Researcher: The target is a bacterial OmpA family protein: MNYSDFDQNPDYVVETSNKQNDRPAGLEKKIITQLNINFNVNSVTIKSTQLDQLRQMAELMKTYPDTTVVIEGHTDSRGSATKNLEISRRRAQSIKKYFANTFGIAPERITAEGFGDTRPIASNATSEGRRKNRRVLVILYGNAEKP

The starting binder is a nanobody, numbered sequentially along its chain: QVQLVESGGGLVQAGGSLRLSCAASGNIRNILSMGWYRQTPGSQRELVATIEYIDGRFAGNTNYVDSVKGRFTISGDNAKNTVYLQMSSLKPEDTAVYYCNLLRWDDDTDEIPDYWGQGTQVTVSS

Here is the predicted structure of the unmutated complex.
């Protein structure tokens, strides 16, 4: 009963009822794709496959200039909440720097935020769960308008 | 802990060529990319070209600012941890200090520090 890939990246797109509001076309966020980068204590967490996925996201952004990316930093529960928030912000900014500089995406299309330990995806009671929580989530958004 | 040593700058006539080199040494494990930026007085540094480092190699995946496409080529020598910028068809607008940049993943902090060389002057006379 091992978990599978369907547990790795919860779809965090909020599918609120945006039909009753005064909603301008094109303001709905739609997740095109997302990537969860786990940071282990060794360097194997950022693998060539994850770098390929980031590159593919960047190529989509070059093809579709209306797209944006949100980068979310997350920690495990060890340490203080204040330090975890700062660390997660720095990690998100690091990925933003890499994404913008390596792939040439305009920085205004990239939002980087940190959430500290407030959004765990696994148990912080185990070493393996804490490893899963130490992550950066990279989410590519498109406009909700139909082509 | 990371040292970047640039070389190859100088004075050149418009239409000419230069080749810049940047050798990396020190604590350079987990390299993600290297690249070249340029800066004129009073301006921000501008990305010129980057090359990805994948699986211990400069993989040939490259990116260029539009103004240098077709004229500049970035490449790497894995054995020497060195990247090059071959600049051809140089224009007076290319006059700047050129800086080498290296991004690596720091597996102790899970951050991506960047490192910069001291810069090398390229001057293109008309």
């Amino acid at each position: 009963m091992n978990y599978s890939d369907f547990d790795q990246n919860p779809d965090y797109v909020v599918e609120t009822s945006n039909k009753q509001n005064d909603r301008p076309a094109g303001l709905e966020k739609k997740i095109i794709t997302q990537l969860n980068i786990n940071f282990n204590v060794n360097s194997v967490t950022i693998k060539s496959t994850q770098l390929d996925q980031l590159r593919q996201m960047a190529e989509l952004m070059k093809t579709y200039p209306d797209t944006t990316v949100v980068i979310e930093g997350h920690t495990d529960s060890r340490g203080s909440a204040t330090k975890n928030l700062e660390i997660s912000r720095r990690r998100a900014q690091s990925i933003k720097k890499y994404f913008a500089n390596t792939f040439g995406i305009a920085p205004e299309r990239i939002t980087a935020e940190g959430f500290g330990d407030t959004r765990p995806i696994a148990s912080n009671a185990t070493s393996e769960g804490r490893r899963k929580n130490r992550r950066v989530l990279v989410i590519l958004y498109g406009n909700a308008e139909k082509p | 802990q990371v040292q970047l040593v640039e070389s190859g700058g100088g004075l050149v006539q418009a239409g000419g060529s230069l080749r810049l080199s940047c050798a990396a040494s020190g604590n350079i494990r987990n390299i993600l990319s290297m690249g070249w930026y340029r800066q004129t007085p009073g301006s921000q540094r501008e990305l010129v070209a980057t090359i990805e480092y994948i699986d211990g190699r400069f993989a040939g995946n490259t990116n260029y600012v539009d103004s240098v496409k077709g004229r500049f080529t970035i490449s790497g020598d894995n054995a020497k941890n060195t990247v090059y910028l071959q600049m051809s068809s140089l224009k007076p607008e290319d006059t700047a200090v050129y800086y080498c940049n290296l991004l690596r993943w720091d597996d102790d902090t899970d951050e991506i520090p960047d490192y910069w060389g001291q810069g090398t002057q390229v001057t293109v006379s008309s």

Where does it sit?

Modeller: Against the target's helical stretch from R90 to F103, the nearby R55 and K62, and a loop spanning F39 to I46. All structures and binding outcomes here are computed, not measured.

Researcher: Binder S33, in CDR1, hydrogen-bonds to and packs against target T102. Is S33Y a stronger binder, a weaker one, or no change?

Modeller: Weaker, by prediction. No reliable pose emerges; tyrosine is probably too bulky for this spot.

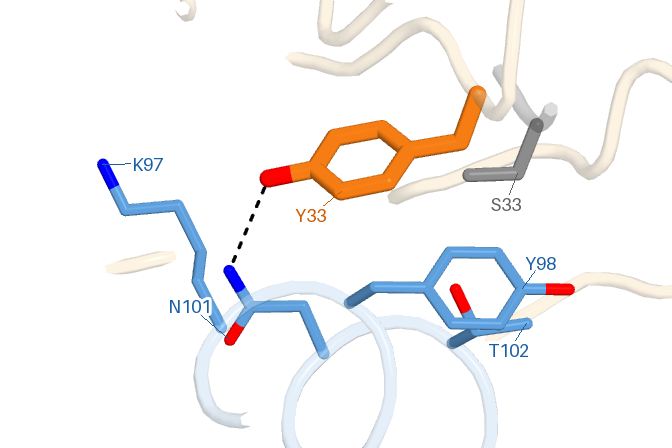
S33Y near target Y98, N101 and T102, with the old side chain gray, the new one orange and target residues blue. Only one of the repeated predictions is pictured each time, with dashes for its possible hydrogen bonds; the text counts only contacts that most of the models share.

Researcher: Binder E111, in CDR3, packs against target R90 and forms a salt bridge with it. How is binding affected by E111T?

Modeller: It isn't, really, in the prediction. Threonine loses the bridge but still touches R90, suggesting the charge is dispensable. The edit is not kept.

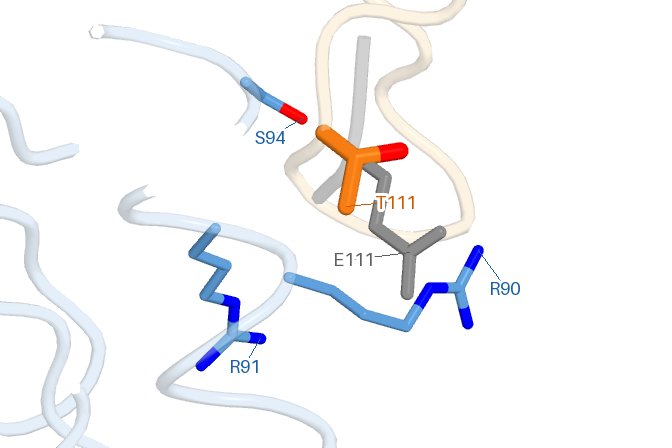
E111T beside target R90, R91 and S94.

Researcher: Binder D55, in CDR2, only grazes target S48. Does the D55E variant hold on as well?

Modeller: Just as well, as modelled. The longer acid also only grazes S48, so the starting design stays.

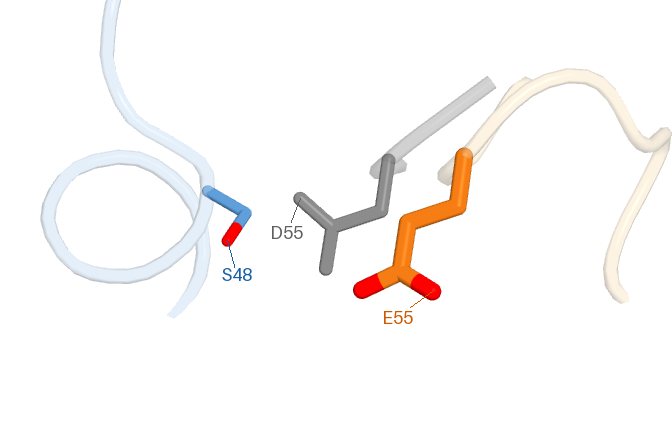
D55E beside target S48.

Researcher: Binder L32 rests on target Y98, and L103 on K97 and Y98. Binder D110 touches target F39 and R91, pairing with R91's charge. Should I expect L32T, L103K and D110S together to leave binding intact?

Modeller: Expect a large change for the worse, with no dependable pose. Making both leucines polar may spoil the cover over Y98, but no single edit can be blamed.

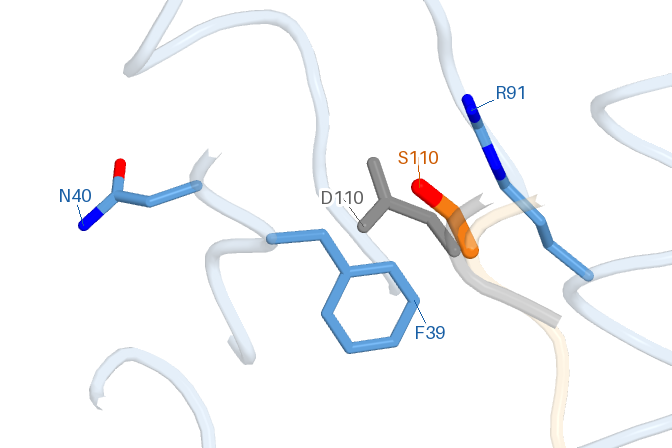
D110S laid onto the earlier design's pose, near target F39, N40 and R91.

Researcher: Binder I112, in CDR3, packs against target S94, I95 and Y98, and its backbone hydrogen-bonds to S94 and K97. Which binds more tightly, I112V or the best design so far?

Modeller: Neither; the predictions look equivalent. Valine loses I95 and Y98 but keeps the S94 packing and backbone bonds, which apparently suffices. Isoleucine stays.

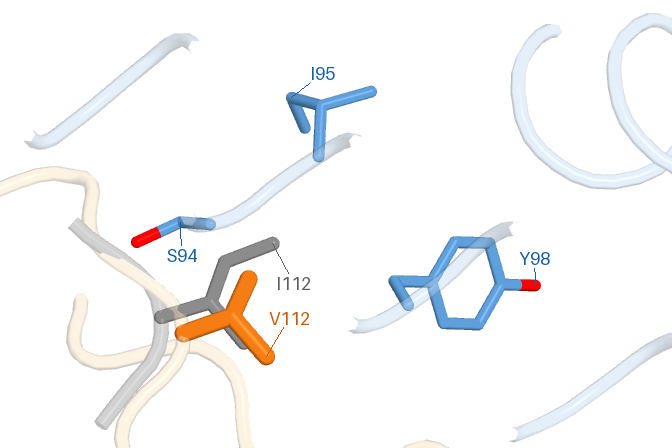
I112V beside target S94, I95 and Y98.

Researcher: Binder D107, in CDR3, just brushes target N42 and S43. Tell me whether D107N affects binding.

Modeller: It seems to: predicted binding improves. Asparagine packs against target V44 and hydrogen-bonds to the backbone of V44 and T45. A neutral amide, able to donate hydrogen bonds, probably suits this loop better than an acid. D107N is carried forward.

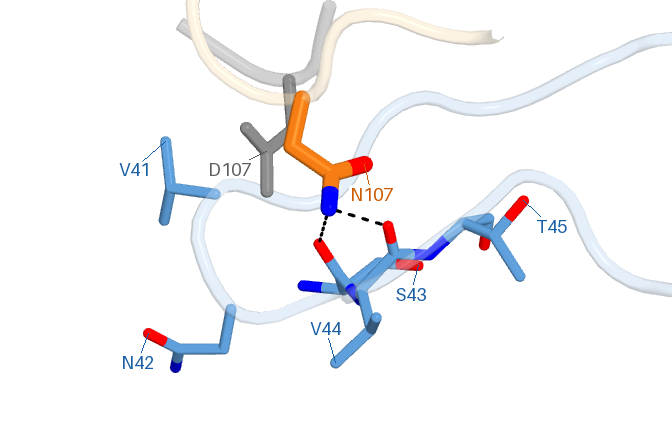
D107N along the target loop from V41 to T45.

Researcher: Binder L32, in CDR1, now contacts target L51 and Y98. Is L32D stronger, weaker or unchanged?

Modeller: Far weaker, by prediction, and no pose is trustworthy. Burying a charge against these hydrophobic side chains is probably costly, so leucine stays.

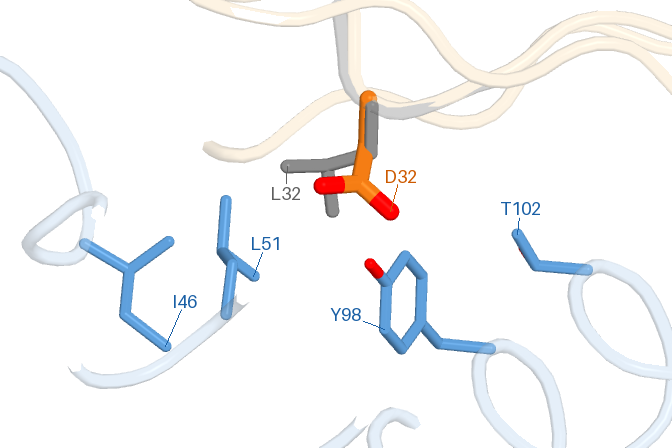
L32D laid onto the earlier design's pose, near target I46, L51, Y98 and T102.

Researcher: Binder L103, in CDR3, lies against target K97 and Y98. What does L103F do to binding?

Modeller: Predicted binding improves greatly. Phenylalanine keeps both contacts and reaches target N101. Its broad ring likely covers this helix face better, although some contacts go, including binder N107's bond to target T45 and binder I112's to target K97. L103F is kept.

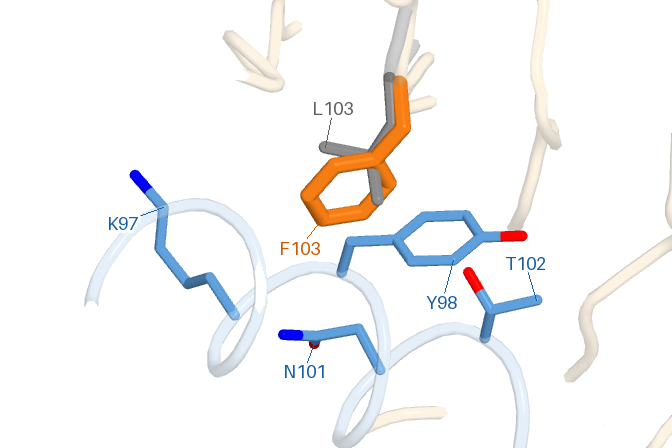
L103F beside target K97, Y98, N101 and T102.

Researcher: Binder W105, in CDR3, packs against target F39, T45 and I46. Does the W105L variant hold on as well?

Modeller: No, it is predicted to hold less well. Leucine loses I46, and binder N107 no longer packs against target V44. With these neighbours, the smaller side chain seems to fit the loop less snugly. It is not kept.

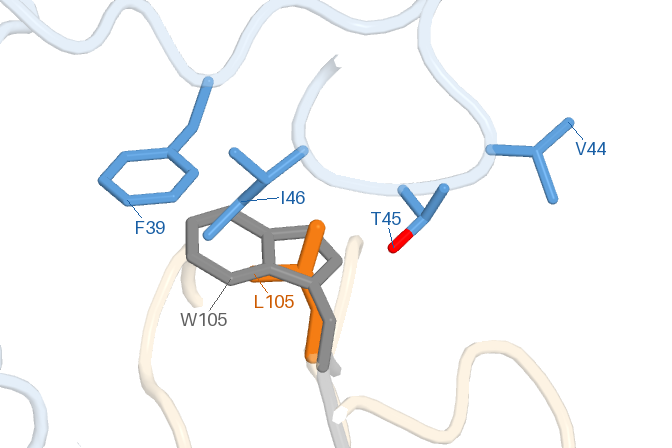
W105L beside target F39, V44, T45 and I46.

Researcher: Binder W105 has those same contacts, D108 has no steady partner, and D110 touches target F39 and forms a salt bridge with R91. Should I expect W105L, D108E and D110G together to change binding?

Modeller: Yes, for the better, as computed. Leucine now contacts target V44, T45 and I46, while binder E108 skims target N42 and G110 skims F39, V44 and R91. Binder N107 gains a backbone-to-backbone bond with target V44, and binder Y37 a bond to target N101's backbone, though binder N30 leaves the target loop.

Since W105L alone scores worse, one or both companions must matter; perhaps glycine's flexibility lets CDR3 settle differently. All three are carried forward.

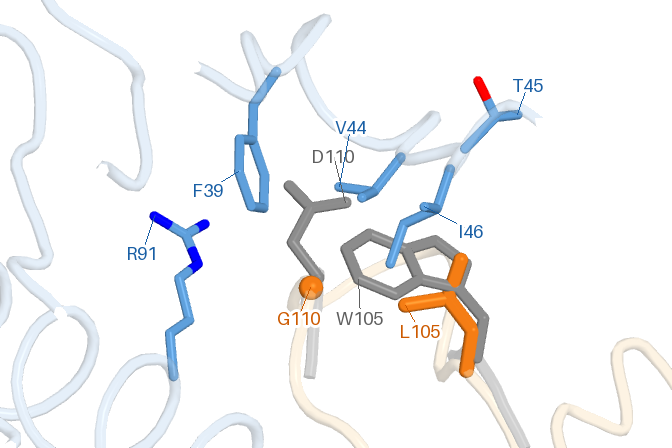
W105L and D110G near target F39, V44, T45, I46 and R91.

Researcher: Binder I112 still packs against target S94, I95 and Y98, with a backbone bond to S94. Which binds more tightly, I112A or the best design so far?

Modeller: The best design so far, by prediction. Alanine makes backbone bonds to target S94 and K97 but loses I95 and Y98. The pose shifts, and binder Y37 and F103 lose contacts with target N101. Valine was tolerated earlier, so alanine may simply be too small to brace the loop.

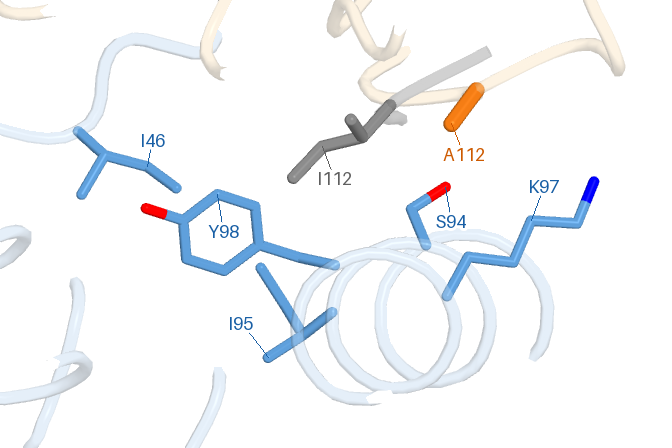
I112A beside target S94, I95, K97 and Y98.

Researcher: Binder E111 now lies against target I87, R90 and R91, keeping its R90 salt bridge. Does E111G affect binding?

Modeller: It seems to: predicted binding weakens sharply. Glycine hardly touches target R91 and S94, and binder Y37 loses its bond to target N101's backbone. Given threonine's earlier result, lost packing or a floppy pair of glycines is a likelier cause than lost charge. Glutamate stays.

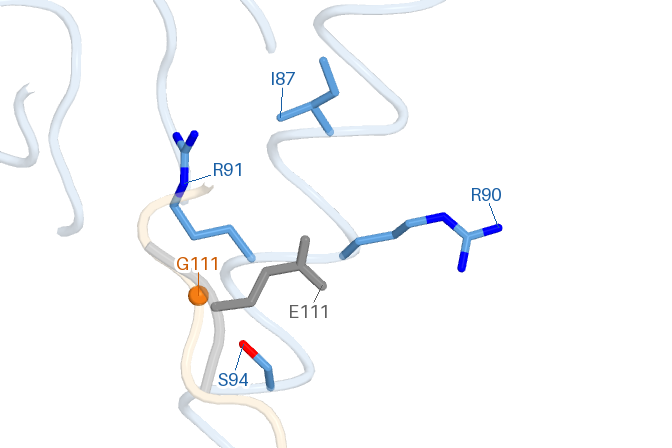
E111G beside target I87, R90, R91 and S94.

Researcher: Binder E108 only brushes target N42. Is E108A stronger, weaker or unchanged?

Modeller: No change is predicted. Alanine brushes N42 too, so the glutamate side chain seems to add little. The best design so far stands.

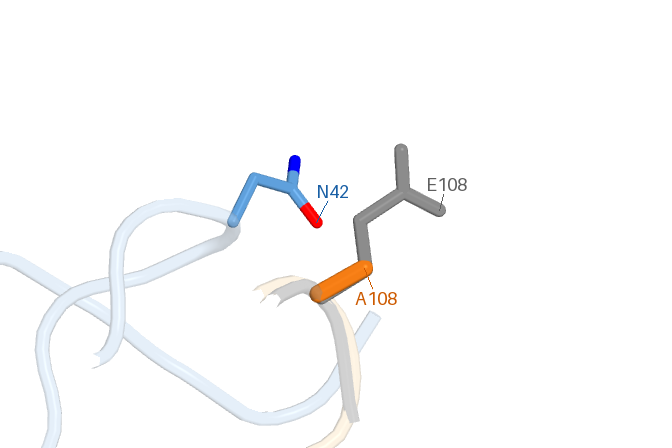
E108A beside target N42.

Researcher: Binder E52, in CDR2, forms a salt bridge with target R55 and touches target F103. Binder N107 bonds backbone to backbone with target V44, and E111 has its I87, R90 and R91 contacts. How is binding affected by E52G, N107S and E111V?

Modeller: Hardly at all, as modelled. Glycine has no steady contact, serine keeps the backbone bond, and valine packs against R90 and R91. Both salt bridges appear expendable, though the edits could offset one another. None is kept.

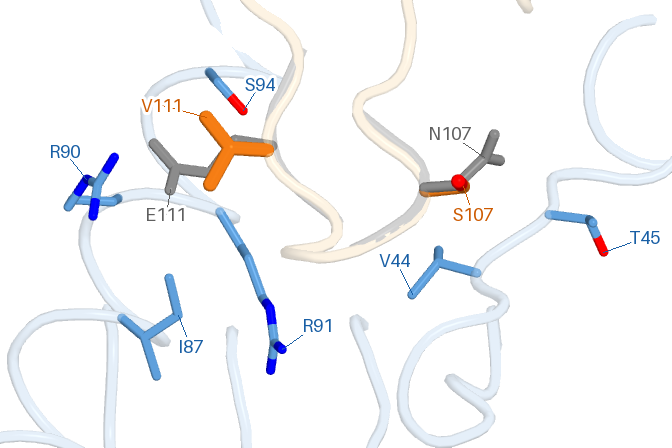
E111V and N107S near target V44, T45, I87, R90 and R91.

Researcher: Binder S33 bonds to and packs against target T102, L105 touches target V44, T45 and I46, and N107 has its V44 backbone bond. With S33N, L105I and N107S, does the nanobody hold on as well?

Modeller: No, its predicted hold is far weaker. Isoleucine and serine preserve their contacts, while asparagine keeps a bond to T102 but loses the packing. Binder L32 leaves target L51, and binder Y37 and T50 lose bonds to target N101 and T102. Crowding at position 33 would fit the tyrosine result, but this combination cannot isolate it. The edits are dropped.

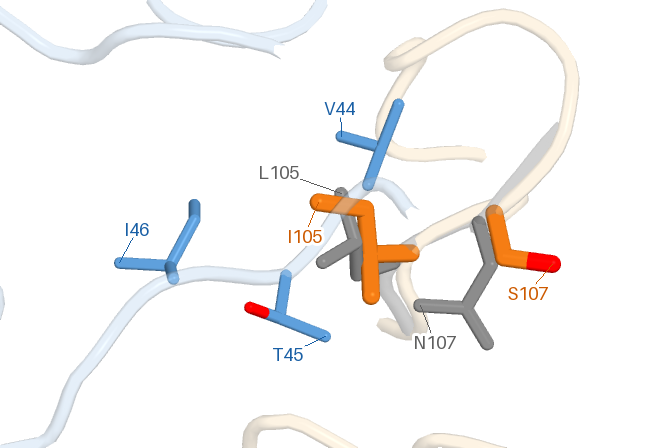
L105I and N107S beside target V44, T45 and I46.

Researcher: Which design is best overall?

Modeller: The one carrying L103F, W105L, D107N, D108E and D110G. It has a confidently modelled interface and is predicted to bind far better than the start: QVQLVESGGGLVQAGGSLRLSCAASGNIRNILSMGWYRQTPGSQRELVATIEYIDGRFAGNTNYVDSVKGRFTISGDNAKNTVYLQMSSLKPEDTAVYYCNLFRLDNETGEIPDYWGQGTQVTVSS

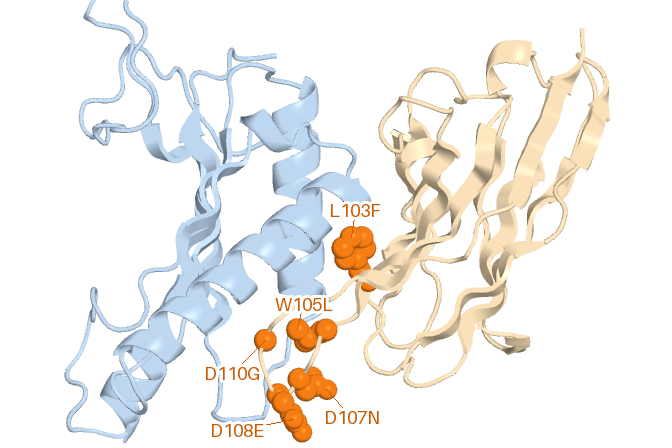
The final complex, with the target pale blue, the binder pale orange and side chains that differ from the start as orange spheres.

Researcher: What does this target want from a binder?

Modeller: The predictions favor hydrophobic cover around target Y98: leucine at binder 32, phenylalanine at 103, and isoleucine at 112, where valine was also tolerated. They favor a small serine at binder 33 against target T102, alongside hydrogen bonds from binder Y37 and T50 to target N101 and T102.

At the target's V44 to I46 loop, they favor a neutral residue at binder 107 and a hydrophobic one at 105, with leucine preferred only alongside the edits at 108 and 110. Binder 111 needs a side chain against target R90, though apparently not a charged one, while binder 55 and 108 seem to matter little.

The things to avoid in the binder are an acid at 32, bulk at 33, glycine at 111 and alanine at 112.